# Side-chain substitutions in a nanobody against a DUF5395 family protein

The target was a DUF5395 family protein from Rhodospirillales, or possibly one domain of it.

Target sequence: MKSDIDMIISHDGEKWIARNDSIAVEGRSFPELDANLVESLRESGRYDGSRLTVFMGFDITTIPSWIHQYAPHYFNRYVHVDV

Starting nanobody, numbered sequentially along the chain: QVQLVESGGGLVQPGGSLRLSCAASGSISGVLRRGWYRQAPGKQRELVAHIFGGGGTNYADSVKGRFTISRDNAKNTVYLQMNSLKPEDTAVYYCNELKIESESPDGNDLTLKDSWGQGTQVTVSS

All structures and binding effects described here came from computation rather than experiment.

## CDR3 at the target strand

The first candidate, N to G at position 108 of the nanobody, ranked worse than the starting design. N108 in CDR3 had formed a backbone hydrogen bond with target Y78, whereas the variant could not be placed with confidence. Glycine retains the necessary backbone groups, but its flexibility may have loosened the pairing.

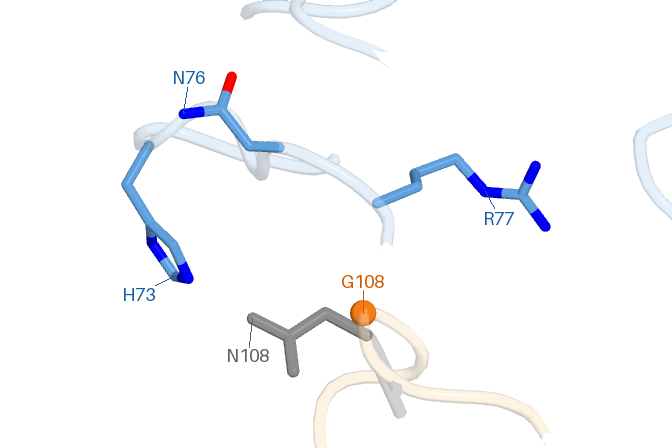
N to G at position 108 near target H73, N76 and R77, with the old side chain in gray, the new in orange and the target in blue. These views use one predicted model apiece and draw its polar contacts as dashes; the text follows the consensus of the predictions, so the two can differ.

Combining S to G at position 102 with T to D at position 111 gave a predicted loss. Within CDR3, S102 had no steady target contact, while T111 rested against target H80. No reliable pose emerged, and either a looser loop or the loss of threonine's strand-favoring shape could have been responsible.

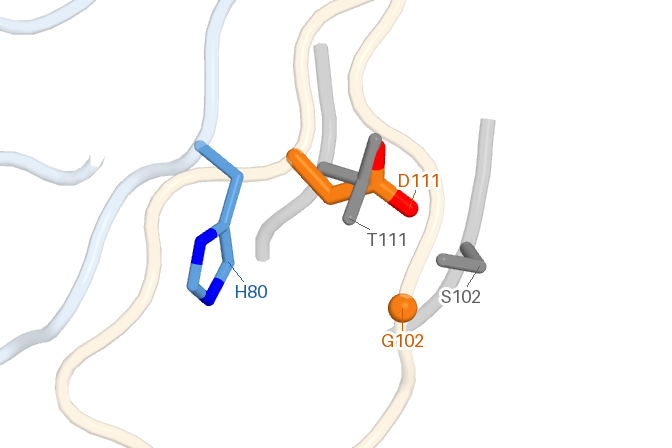
T to D at position 111 and S to G at position 102, overlaid on the parent's pose with target H80.

## CDR2 and CDR3 around the target helix

With N to R at position 58, the nanobody was predicted to bind more tightly. N58 in CDR2 had made no lasting contact, but the longer, positively charged arginine reached target E43 to form a salt bridge, a plausible source of the gain. Binder L110 also acquired packing against target V79. This candidate became the parent.

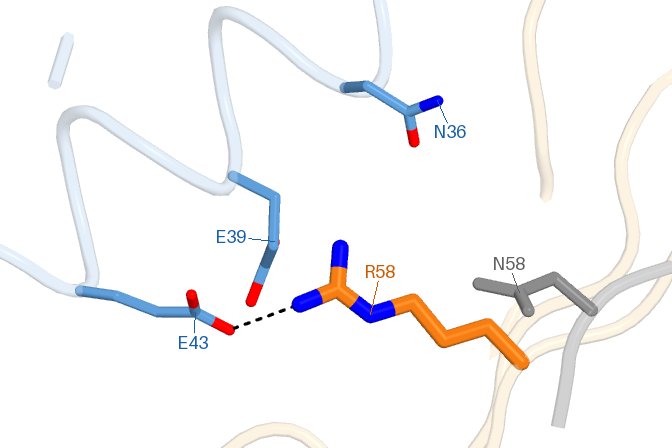
N to R at position 58, with target N36, E39 and E43.

F to H at position 52 together with D to W at position 114 ranked far worse. F52 in CDR2 had lain against E32 and A35 of the target helix, and D114 in CDR3 had formed a salt bridge with target R42. The binding mode became uncertain, perhaps because of the more polar ring at 52, the bulk at 114, or both.

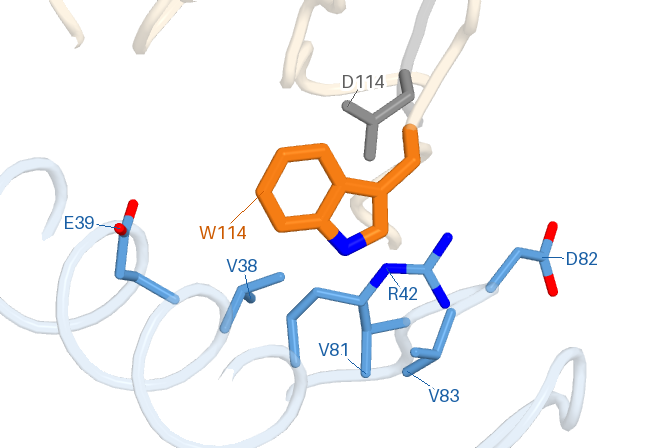
D to W at position 114, with target V38, E39, R42, V81, D82 and V83.

Predicted binding was weaker after H to R at position 50. This CDR2 histidine had no steady target contact, and the variant lacked a dependable pose, so the contacts did not explain the loss.

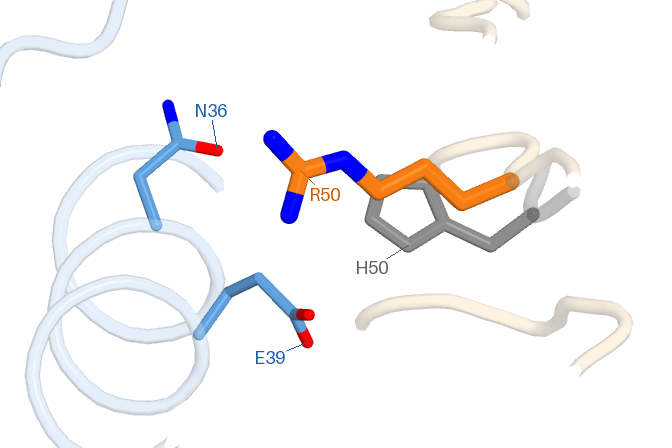
H to R at position 50, with target N36 and E39.

R to H at position 58 and L to M at position 98 jointly produced a large predicted loss, with no convincing complex. Histidine, shorter and mostly neutral, was unlikely to preserve the salt bridge to target E43. L98 in CDR3 had packed against target A35 and V38, which the more flexible methionine may have fitted less well.

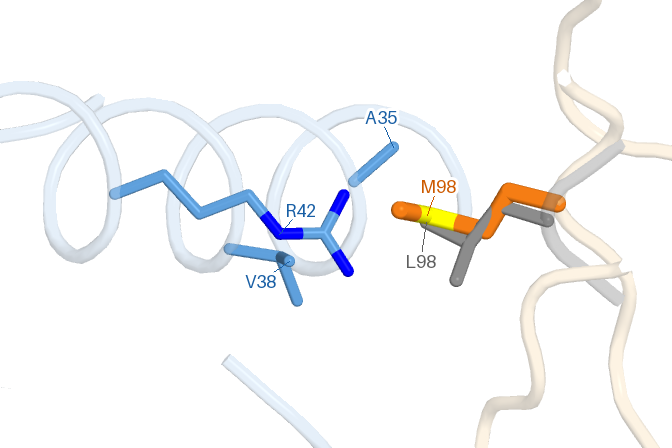
L to M at position 98, with target A35, V38 and R42.

The candidate carrying F to Y at position 52 and L to V at position 110 ranked better and replaced the parent. Y52 kept the packing against target E32 and A35, extended it to N36, and hydrogen-bonded to N36, as its added hydroxyl would allow. V110 in CDR3 gave up contact with target V79 but retained the backbone hydrogen bonds to Y78 and H80, consistent with valine's preference for strands. Neither substitution could be credited separately.

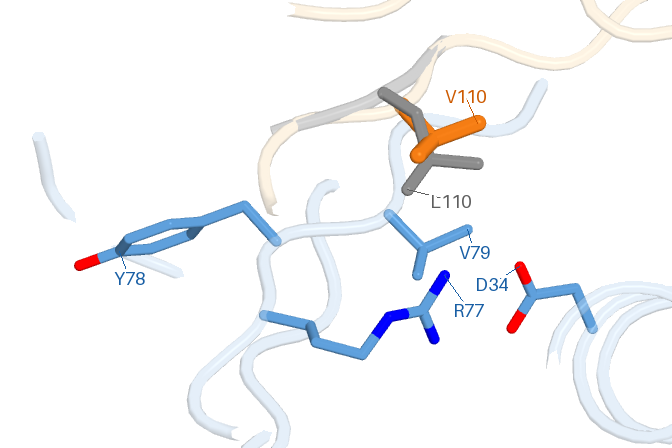
L to V at position 110, with target D34, R77, Y78 and V79.

Predicted binding was much weaker with L to K at position 98 and T to N at position 111, and the pose was unresolved. Lysine brought a charge to the residue that had covered the nonpolar target A35 and V38. Asparagine lacked the branched shape with which threonine had met target H80. Either could have disturbed the interface.

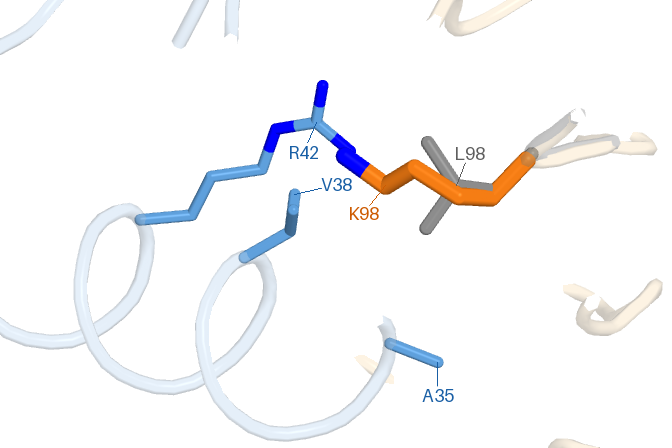
L to K at position 98, superimposed on the parent's pose with target A35, V38 and R42.

E to D at position 101, paired with D to T at position 114, ranked worse. Position 101 in CDR3 had no steady target contact in either form. T114 exchanged the salt bridge with target R42 for a hydrogen bond to the backbone of target D82. Binder L112 gained packing on target D34, while binder L32 lost contact with D34 and binder Y52 with target E32. The interface appeared to have shifted, although the cause was not isolated.

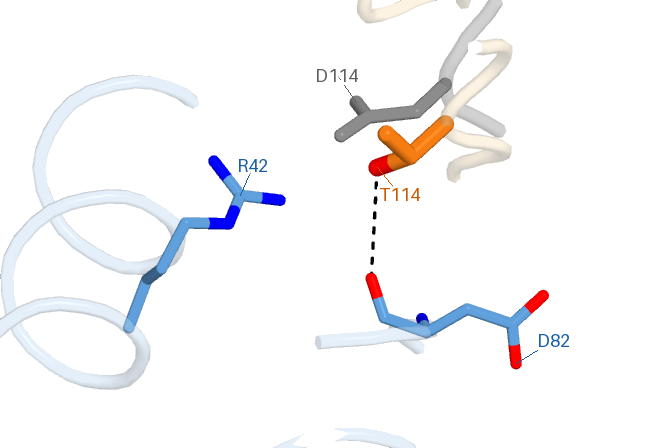
D to T at position 114, with target R42 and D82.

A large predicted loss followed H to R at position 50 with T to N at position 111. In this parent, H50 only grazed target E39, and T111 still lay against target H80. No trustworthy pose was obtained. Both substitutions had appeared in earlier losses, which left their contributions unclear.

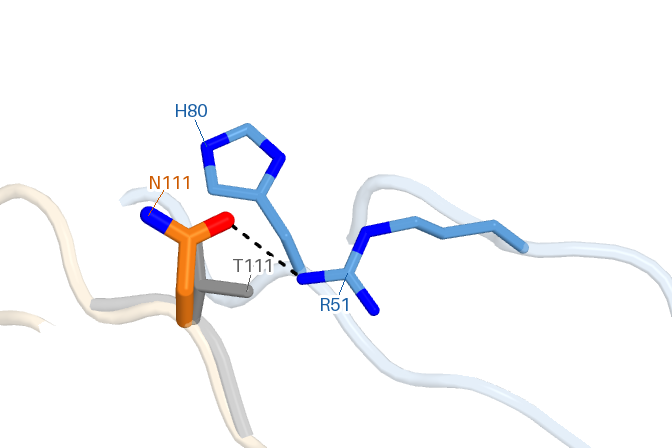
T to N at position 111, with target R51 and H80.

With H to K at position 50 and D to A at position 114, the nanobody was predicted to bind far more weakly. Alanine could neither form a salt bridge nor offer a side-chain hydrogen bond to target R42. Lysine might have complemented target E39, but no well-defined complex supported that possibility.

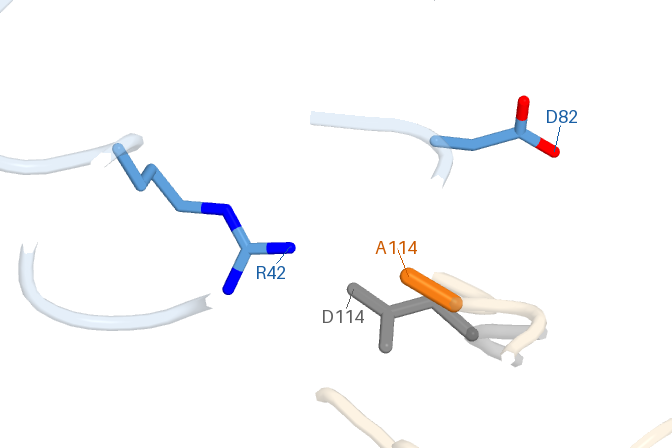
D to A at position 114, with target R42 and D82.

N to W at position 96 and V to Q at position 110 together ranked far worse, leaving the pose in doubt. N96 in CDR3 had scarcely reached target R42, but tryptophan would need much more room. Glutamine may also have supported the backbone pairing with target Y78 and H80 less well than valine.

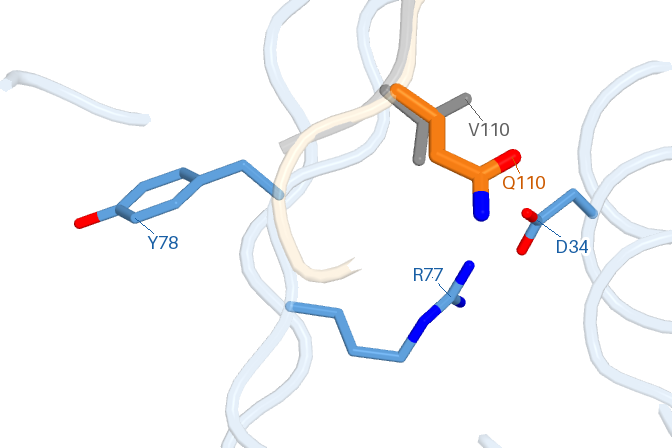
V to Q at position 110, with target D34, R77 and Y78.

## CDR1 and the surrounding contacts

L to S at position 32, combined with L to E at position 98, gave a large predicted loss. L32 in CDR1 had covered target P31, D34 and A35, and L98 the adjoining A35 and V38. Making both polar probably removed much of the hydrophobic contact with the helix, though the variant had no reliable pose to inspect.

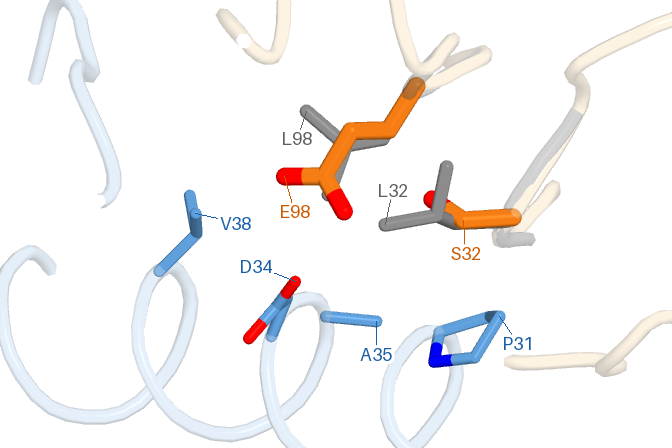
L to S at position 32 and L to E at position 98, laid over the parent's pose with target P31, D34, A35 and V38.

Predicted binding fell sharply with R to Y at position 33 and H to R at position 50. R33 in CDR1 had packed on target A35 and formed a salt bridge with E39, while lying close to the like charge of target R42. Tyrosine removed both the attraction and the repulsion, but with the complex poorly defined, its effect could not be separated from that of R50.

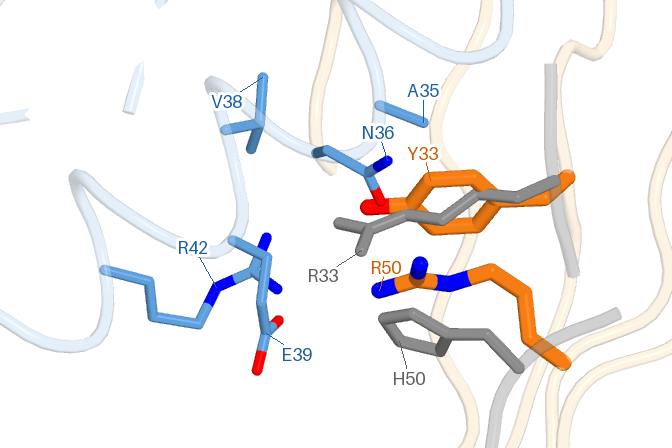
R to Y at position 33 and H to R at position 50, with target A35, N36, V38, E39 and R42.

H to R at position 50, made alone on this parent, ranked far worse. The histidine's marginal contact with target E39 gave way to an uncertain pose. Arginine was thus sufficient for a large loss in this background, possibly through crowding or repulsion near binder R33, which already engaged E39.

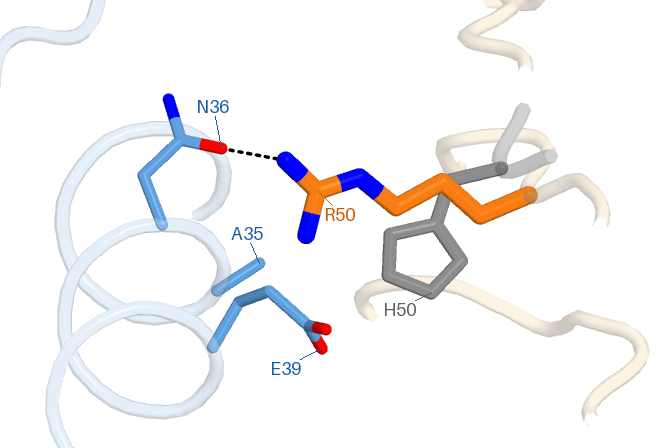
H to R at position 50, with target A35, N36 and E39.

The candidate with L to Y at position 32 and V to I at position 110 was predicted to bind more weakly. Y32 retained packing on target P31 and D34 but lost A35, while I110 preserved the backbone bonds to target Y78 and H80. A poorer fit of the ring against the helix was plausible, although isoleucine could also have contributed.

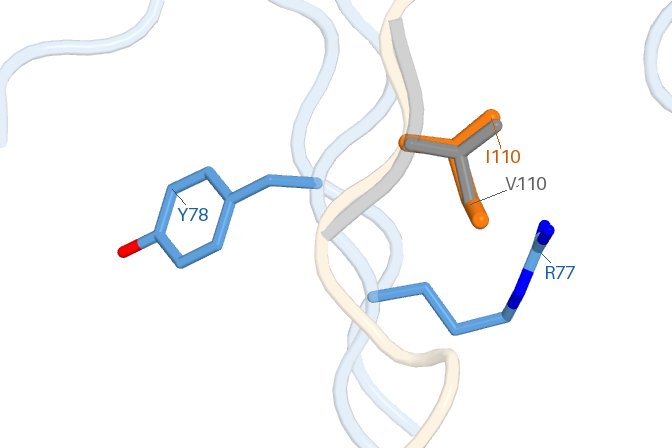
V to I at position 110, with target R77 and Y78.

R to E at position 33 with D to T at position 114 brought a predicted gain, and both were carried forward. E33 still packed on target A35, but lost the salt bridge and now lay near the like charge of target E39. In return, the repulsion from target R42 disappeared. T114 packed on R42 and hydrogen-bonded to both R42 and target D82, also bonding to D82 through its backbone. Framework residue Y37 regained a hydrogen bond to R42 and packed against it, while binder R58 lost its bridge to target E43. Since T114 had earlier accompanied a loss, its value may have depended on R42 settling more comfortably once R33 was gone.

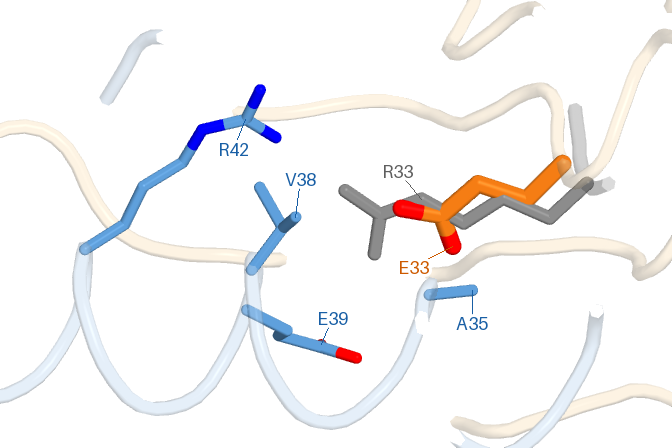
R to E at position 33, with target A35, V38, E39 and R42.

## The strand edge and the helix face

D to Y at position 109 ranked worse. This CDR3 aspartate had hydrogen-bonded to target H80, whereas tyrosine packed against target M1 and Y78. The new surface contact apparently did not compensate for the lost polar bond.

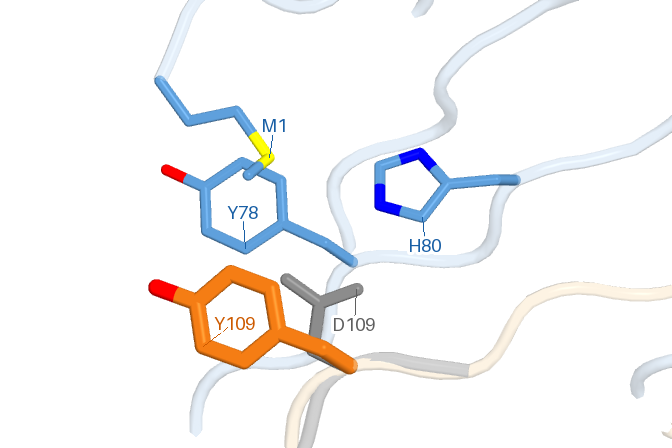
D to Y at position 109, with target M1, Y78 and H80.

Predicted binding was stronger with H to R at position 50 and Y to L at position 52. H50 had by now formed a hydrogen bond to target E39. R50 instead packed against E39, made a salt bridge with it and hydrogen-bonded to target N36. L52 kept only the packing on target E32, giving up A35 and N36. Binder E33 gained packing on E39, and framework L47 lost it. Arginine at 50 had previously always accompanied R33 and an aromatic residue at 52, so E33 may have eased the charge conflict while leucine made room. These explanations were not tested separately.

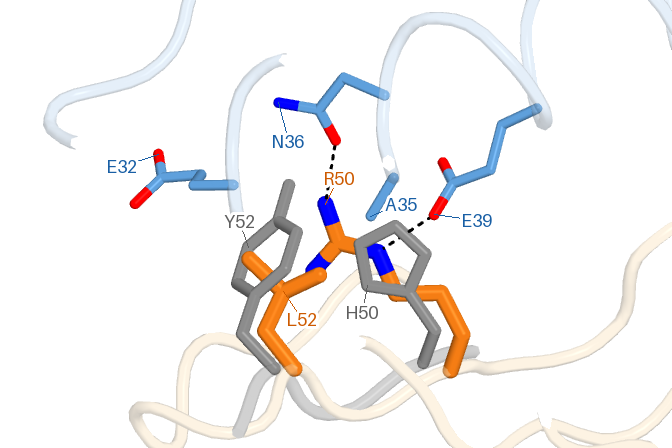
Y to L at position 52 and H to R at position 50, with target E32, A35, N36 and E39.

## Requirements of the interface

This last candidate was the best overall, ranking far better than the start with a confidently predicted interface. It carried E33, R50, L52, R58, V110 and T114, with R58 now forming a salt bridge to target E39.

Final sequence: QVQLVESGGGLVQPGGSLRLSCAASGSISGVLERGWYRQAPGKQRELVARILGGGGTRYADSVKGRFTISRDNAKNTVYLQMNSLKPEDTAVYYCNELKIESESPDGNDVTLKTSWGQGTQVTVSS

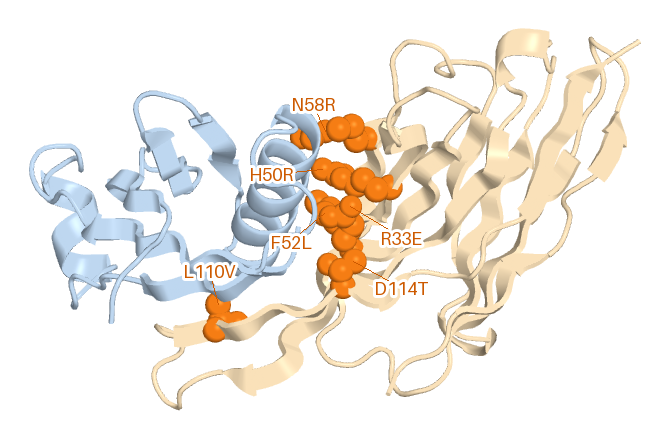
The final complex, with the target in pale blue, the binder in pale orange and the side chains that differ from the start as orange spheres.

Along the target strand, the predictions favored backbone pairing of binder N108, V110 and L112 with target Y78 and H80. Binder D109 supplied a hydrogen bond to H80, T111 packed against it, and hydrophobic L112 covered target V79 and V81. Glycine at 108 and tyrosine at 109 each ranked worse on their own.

On the helix, the predictions favored leucine at binder positions 32 and 98, against target P31, A35 and V38. Every replacement tried there ranked worse, although always alongside another substitution. Target R42 was best served by neutral hydrogen-bonding partners, binder Y37 and T114, while candidates with tryptophan or alanine at 114 fared poorly.

Around target E39, the predictions favored arginines at binder positions 50 and 58, accompanied by E33 and the nonaromatic L52. The combination to avoid was a long, positively charged side chain at 50 while R33 and an aromatic residue at 52 remained in place.